# Mutating a minibinder against multiprotein-bridging factor 1

The target was multiprotein-bridging factor 1 from Hypocreomycetidae.

Target sequence: MPEQQRLASIGANVDTRLPLHCSLLFQAKTSKNLTFAQIAEHLGRSEVACAALFYGQAQASNGDVDKLSELLGVNRDDLAEQMTAFPNRVIQNYGYAYKAVMNEKFGDGIMSGVCFKTDVDKEVDENGAAWAVITMKGKW

Starting binder sequence: GERIVDELPGRSTKENVEHFKKFVRDLLKKNPDLDITVTVEAEEDEEGGYNVTLTVEVEDPNPPAMAVALLIIIVFLLMTRPQ

Backbone model:
Amino acid sequence: MPEQQRLASIGANVDTRLPLHCSLLFQAKTSKNLTFAQIAEHLGRSEVACAALFYGQAQASNGDVDKLSELLGVNRDDLAEQMTAFPNRVIQNYGYAYKAVMNEKFGDGIMSGVCFKTDVDKEVDENGAAWAVITMKGKW
Amino acid sequence: GERIVDELPGRSTKENVEHFKKFVRDLLKKNPDLDITVTVEAEEDEEGGYNVTLTVEVEDPNPPAMAVALLIIIVFLLMTRPQ
Repeated sequence: MPEQQRLASIGANVDTRLPLHCSLLFQAKTSKNLTFAQIAEHLGRSEVACAALFYGQAQASNGDVDKLSELLGVNRDDLAEQMTAFPNRVIQNYGYAYKAVMNEKFGDGIMSGVCFKTDVDKEVDENGAAWAVITMKGKW
Repeated sequence: GERIVDELPGRSTKENVEHFKKFVRDLLKKNPDLDITVTVEAEEDEEGGYNVTLTVEVEDPNPPAMAVALLIIIVFLLMTRPQ
């Protein structure tokens, strides 16, 4: 079975905490049988950044809203005000977005706490700017 | 910034709950100057799994504190499933 048939769901206890437009996005995504990978390619964003828009954890541009409206067949006016607003600090993390992308790639499992490691590194680019690089590796 | 509190539900195995608690403990030990309080409440259900509630409180949400808090939340959600 093609992996694009494995679609992340919003989850019942998360759904009640999110703005209504998030439910519209997930319903349309399911109706169109689109993965976050496919939507992300259309937007020109990473998969997790794309999923974060669906969870109200990132601020969309007007261009993002236009592309999502076209791709998903959702009225732009139902999305624009909520999606372009500043997100709450509580929702600016990508936790739910990471989970959704992992579920689409590996199925409805969980990560093993035994075989998990994470590291933080620093990279300095050619302009002298410092970058934090966070690596997580875990058995699914 | 303003104090931040986040509470998340999840469901996992006893093993994952124990390892998650150790992960948080070790991470906070490495970052003693960050004022972060983490509570992990776990209750075994009838099927042998664990219903878990994570509470993360950041008293001073400076960038390093928020990064550590976000890492804790991400790892929790990856090691749990919805209740």

All structures and effects on binding described here were computed rather than measured.

1. Leucine in place of Pro9, in the binder's first strand, ranked lower than the starting sequence. The proline had only grazed the target's Asn13, yet the candidate could not be placed confidently on the target. Proline restricts the backbone, so its value may have lain in shaping the strand.

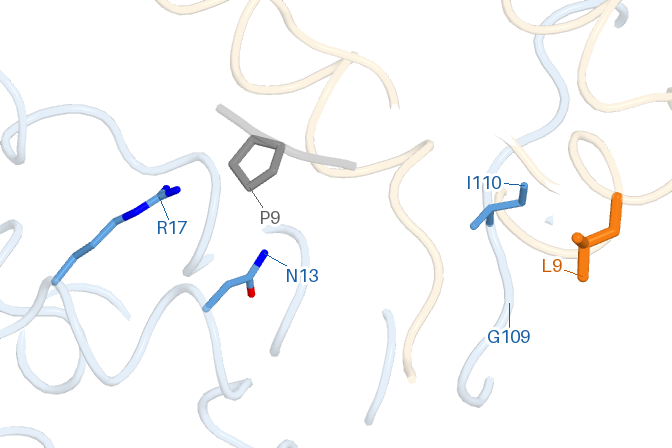
Leucine in place of Pro9, overlaid on the earlier pose near the target's Asn13, Arg17 and Ile110, with the old side chain gray, the new one orange and target residues blue. Only one of the repeated predictions is pictured each time, with dashes for its possible hydrogen bonds; some don't hold up in repeat predictions, and the text doesn't count them.

2. Glutamate in place of Asp6 in the first strand, with valine in place of Leu77 in the second helix, ranked higher and became the parent sequence. Asp6 had lacked a steady contact, whereas Glu6 lay against the target's Val90 and Ile91 and hydrogen-bonded to Gln92 and to the backbone of Ile91 and Gln92. Its extra methylene probably supplied the reach. Val77 kept leucine's contacts and added packing against the target's Lys99. Neither mutation was tested alone.

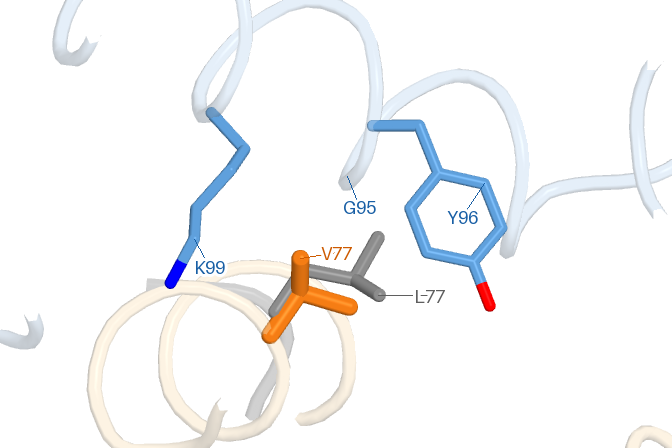
Valine in place of Leu77, beside the target's Gly95, Tyr96 and Lys99.

3. Isoleucine in place of Leu8 in the first strand, with arginine in place of Glu15 in the first helix, was predicted to be advantageous, and both were carried forward. Their target partners remained Gln92 and Val114, respectively, leaving the gain unexplained by contacts. Isoleucine's preference for strands may have contributed.

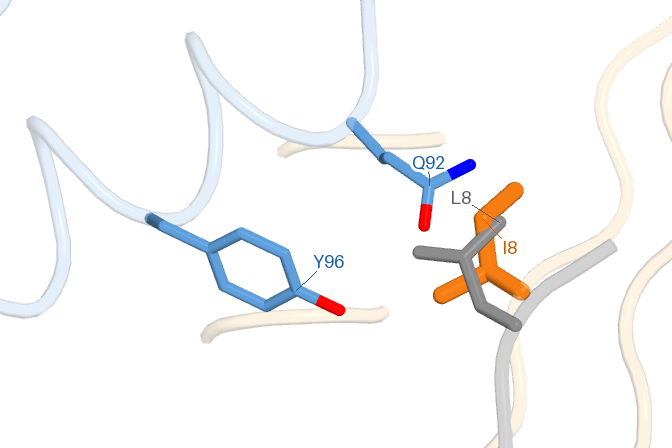
Isoleucine in place of Leu8, near the target's Gln92 and Tyr96.

4. A candidate with phenylalanine in place of Ile73 and leucine in place of Val75, both in the second helix, ranked lower. Phe73 still met the target's Ile91 and Gln92, and Leu75 reached Met136 as well as Phe116. However, the binder's Arg15 and Phe23 lost the target's Val114 and Phe116, respectively, suggesting that added bulk displaced the first helix.

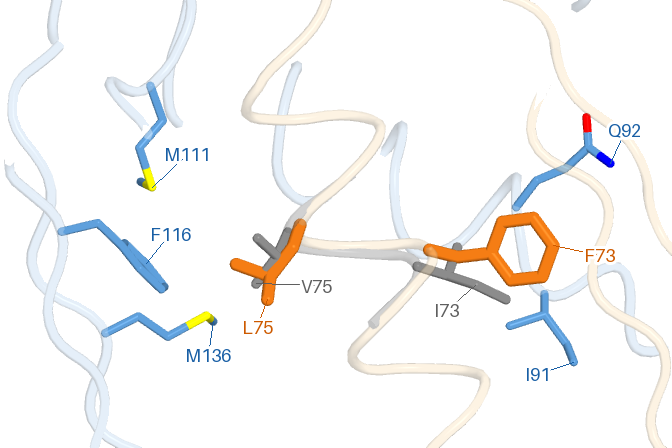
Phenylalanine in place of Ile73 and leucine in place of Val75, with the target's Ile91, Gln92, Phe116 and Met136.

5. Aspartate in place of Glu6 in the first strand, with leucine in place of Met79 in the second helix, was predicted to be severely damaging. Despite having the same charge, the shorter Asp6 held none of glutamate's contacts. Leu79 kept the target's Met111 but lost Gly113, and the binder's Leu78 lost the target's Trp140, so either mutation could have contributed.

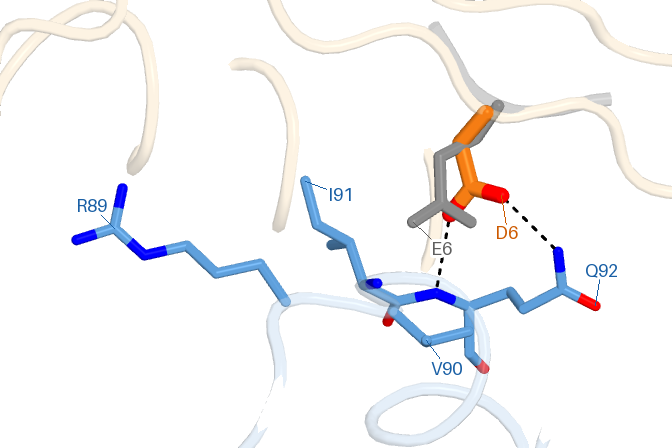
Aspartate in place of Glu6, beside the target's Val90, Ile91 and Gln92.

6. With asparagine in place of Leu70 and alanine in place of Leu71, both in the second helix, the candidate ranked lower. Polar Asn70 hardly met the target's Tyr94, against which leucine had rested, and Ala71 retained the target's Ile134 but not Met136. The binder's Glu6 also lost its hydrogen bonds to the target's Gln92. Reduced hydrophobic coverage was a plausible cause.

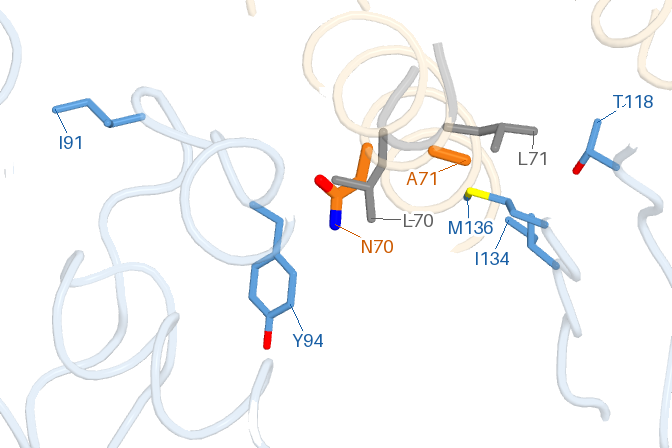
Asparagine in place of Leu70 and alanine in place of Leu71, near the target's Tyr94, Ile134 and Met136.

7. Tyrosine in place of Asn16 and methionine in place of Phe23, both in the first helix, ranked far lower. Asparagine's small amide had hydrogen-bonded to the target backbone at Met111 and Gly113; the bulky ring merely leaned on Ile110, Ser112 and Gly113. Met23 kept the target's Thr118 but lost Phe116, and the binder's Glu6 lost its bonds to the target backbone.

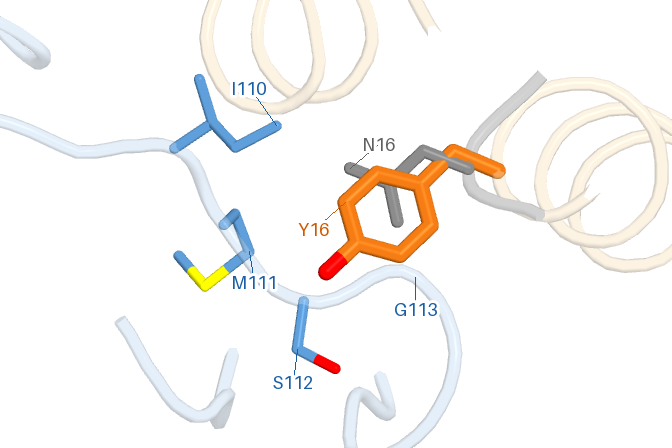
Tyrosine in place of Asn16, along the target loop from Ile110 to Gly113.

8. Threonine in place of Ile73, in the second helix, ranked higher and gave the next parent sequence. It touched the same target residues, Ile91 and Gln92, while the binder's Met66 lost contact with Ile91. No new contact explained the gain, though a smaller, more polar side chain may have sat more comfortably beside glutamine.

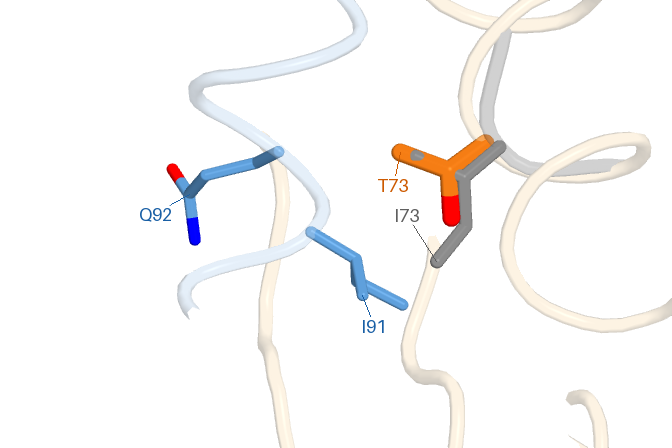
Threonine in place of Ile73, against the target's Ile91 and Gln92.

9. Glutamate in place of Arg81, in the binder's terminal loop, was predicted to be tolerated, ranking about level with the parent sequence, which was retained. Arginine had rested on the target's Ile110, which glutamate only skimmed. Apparently neither that packing nor the positive charge mattered much.

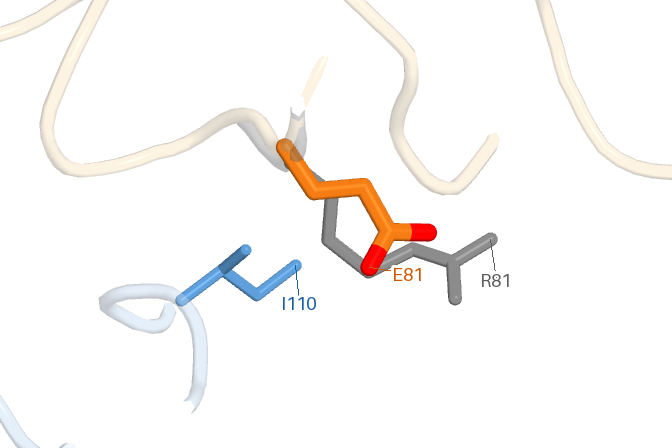
Glutamate in place of Arg81, near the target's Ile110.

10. Alanine in place of Leu71 in the second helix, combined with glutamate in place of Arg81 in the terminal loop, ranked lower. Position 71 exchanged the target's Met136 for Ile134, and Glu81 again scarcely reached Ile110. Since Glu81 alone had been tolerated, alanine was the likelier liability in this background. New contacts from the binder's Phe23, Leu27 and Lys30 to the target's Thr118, Val120 and Asp119, respectively, did not compensate.

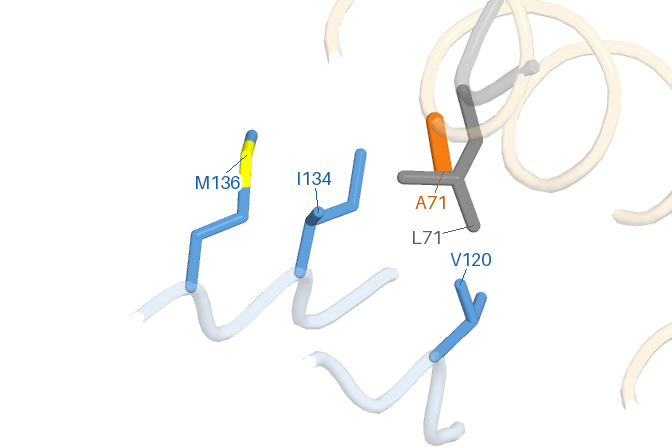
Alanine in place of Leu71, near the target's Val120, Ile134 and Met136.

11. Methionine in place of Ile8 in the first strand, with serine in place of Ala69 in the second helix, was predicted to be highly damaging. Met8 still met the target's Gln92, and Ser69, like alanine, only brushed Ile91. The binder's Glu6 lost a hydrogen bond to the target's Gln92, but the contacts scarcely accounted for so large a decline.

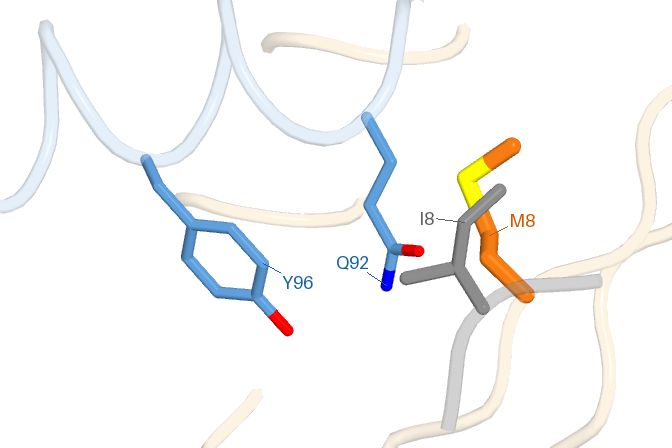
Methionine in place of Ile8, near the target's Gln92 and Tyr96.

12. Aspartate in place of Glu6 in the first strand, together with leucine in place of Arg81 and phenylalanine in place of Pro82 in the terminal loop, ranked far lower. No reliable pose emerged, so new contacts could not be assessed. Removing glutamate's hydrogen bonds was a plausible cause, as in candidate 5. The loop mutations could not be excluded, although Arg81 had been dispensable and Pro82 had had no steady partner.

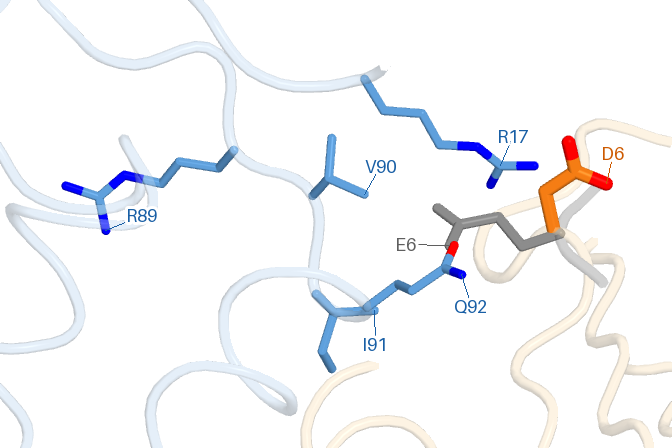
Aspartate in place of Glu6, with the target's Arg17, Val90, Ile91 and Gln92.

13. Histidine in place of Asn16, in the first helix, was predicted to be damaging. It kept the hydrogen bond to the target's Met111 backbone but lost that to Gly113, and packed against Ile110 instead of Ser112. Together with candidate 7, this suggested that a compact amide fitted this loop better than a ring. Both candidates gained a salt bridge from the binder's Arg81 to the target's Asp108, which rescued neither.

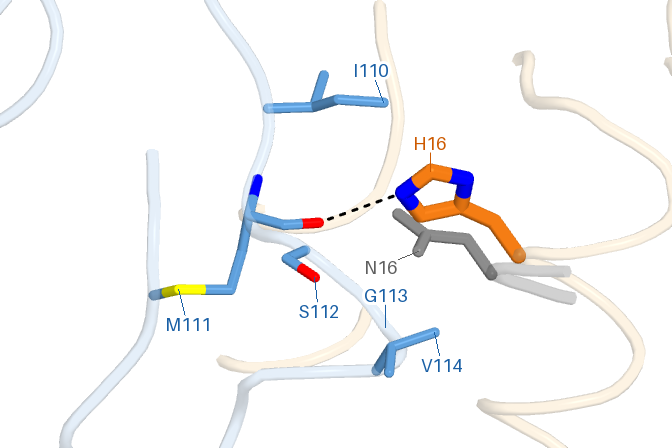
Histidine in place of Asn16, beside the target's Ile110, Met111 and Gly113.

14. Phenylalanine in place of Glu7 and leucine in place of Pro9, both in the first strand, ranked much lower. Glu7 had only grazed the target's Gln92; Phe7 bonded to it through its own backbone, while the binder's Glu6 lost a hydrogen bond to that residue. Leu9 gave up proline's faint contact with the target's Tyr96. As in candidate 1, losing proline may have unsettled the strand.

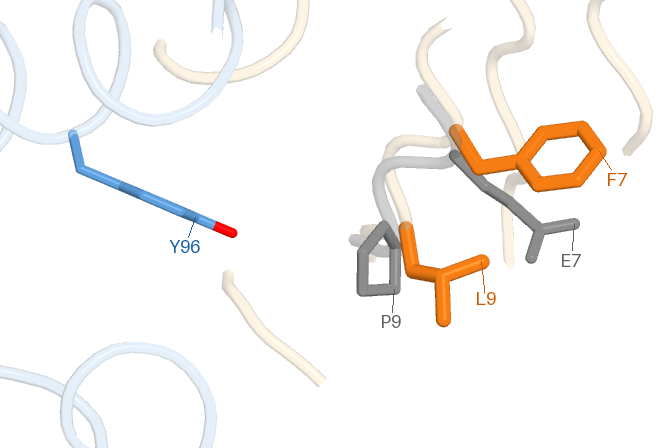
Phenylalanine in place of Glu7 and leucine in place of Pro9, near the target's Tyr96.

15. A candidate with phenylalanine in place of His19 in the first helix, serine in place of Asn62 in a loop and alanine in place of Leu71 in the second helix ranked higher and became the parent sequence. Histidine had touched the target's Gly113 and Val114; the more hydrophobic Phe19 covered Gly113, Phe116 and Thr118. Position 62 had no steady partner before or after. Ala71 again traded the target's Met136 for Ile134, but the binder's Leu78 now reached Met136. Since earlier Ala71 candidates had ranked lower, Phe19 was the likeliest contributor, although it was never isolated.

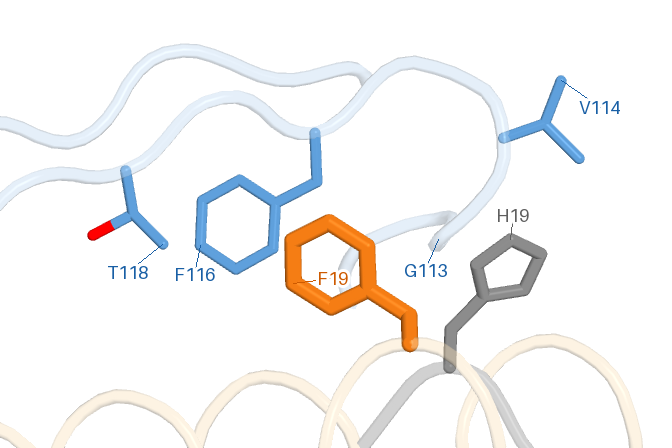
Phenylalanine in place of His19, with the target's Gly113, Val114, Phe116 and Thr118.

16. Valine in place of Glu7 in the first strand, with isoleucine in place of Ala71 and serine in place of Ile74 in the second helix, was predicted to be severely damaging. Ser74 exchanged hydrophobic packing against the target's Tyr98 and Met136 for hydrogen bonds to the backbone of Tyr94 and Gly95, and Ile71 lost Ile134. The strand apparently shifted: Val7's backbone bonded to the target's Arg17, while Glu6 lost its bonds to the target backbone.

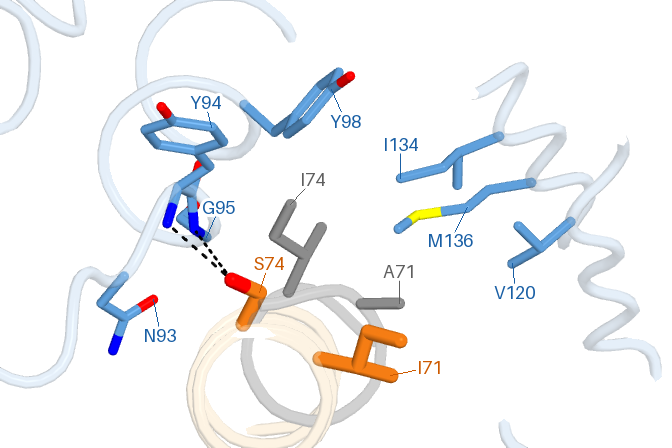
Isoleucine in place of Ala71 and serine in place of Ile74, among the target's Tyr94, Gly95, Tyr98, Ile134 and Met136.

The best design was candidate 15, which ranked far higher than the starting sequence and had a confidently predicted interface. It accumulated the mutations of candidates 2, 3, 8 and 15.

Final binder sequence: GERIVEEIPGRSTKRNVEFFKKFVRDLLKKNPDLDITVTVEAEEDEEGGYNVTLTVEVEDPSPPAMAVALAITIVFVLMTRPQ

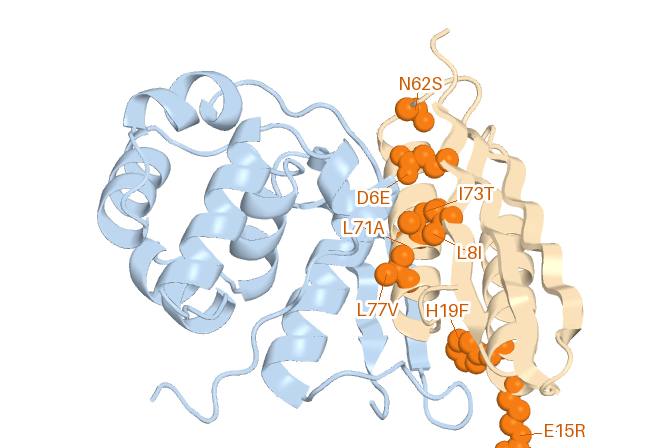
The final complex, with the target pale blue, the binder pale orange and side chains that differ from the start shown as orange spheres.

The predictions favored polar side chains of precise length at two binder positions: Glu6, bonding to the target's Ile91 and Gln92, and Asn16, bonding to the backbone of Met111 and Gly113. They also favored Pro9 and a small, polar Thr73.

Elsewhere, the preferred interface was largely hydrophobic. The binder's aromatic Phe19 and Phe23 covered the target's Phe116 and Thr118 region, while aliphatic Leu70, Ile74, Val77 and Leu78 lined the target helix from Tyr94 to Lys99. Support for these came from contacts and combined mutations rather than individual tests. Binder position 81 tolerated charge reversal, and alanine at 71 appeared acceptable only in some backgrounds.

The predictions argued against leucine at binder position 9 and rings at 16. Less certainly, because other mutations accompanied them, they disfavored aspartate at 6, added bulk at 73 and 75, and polar residues at 70 and 74.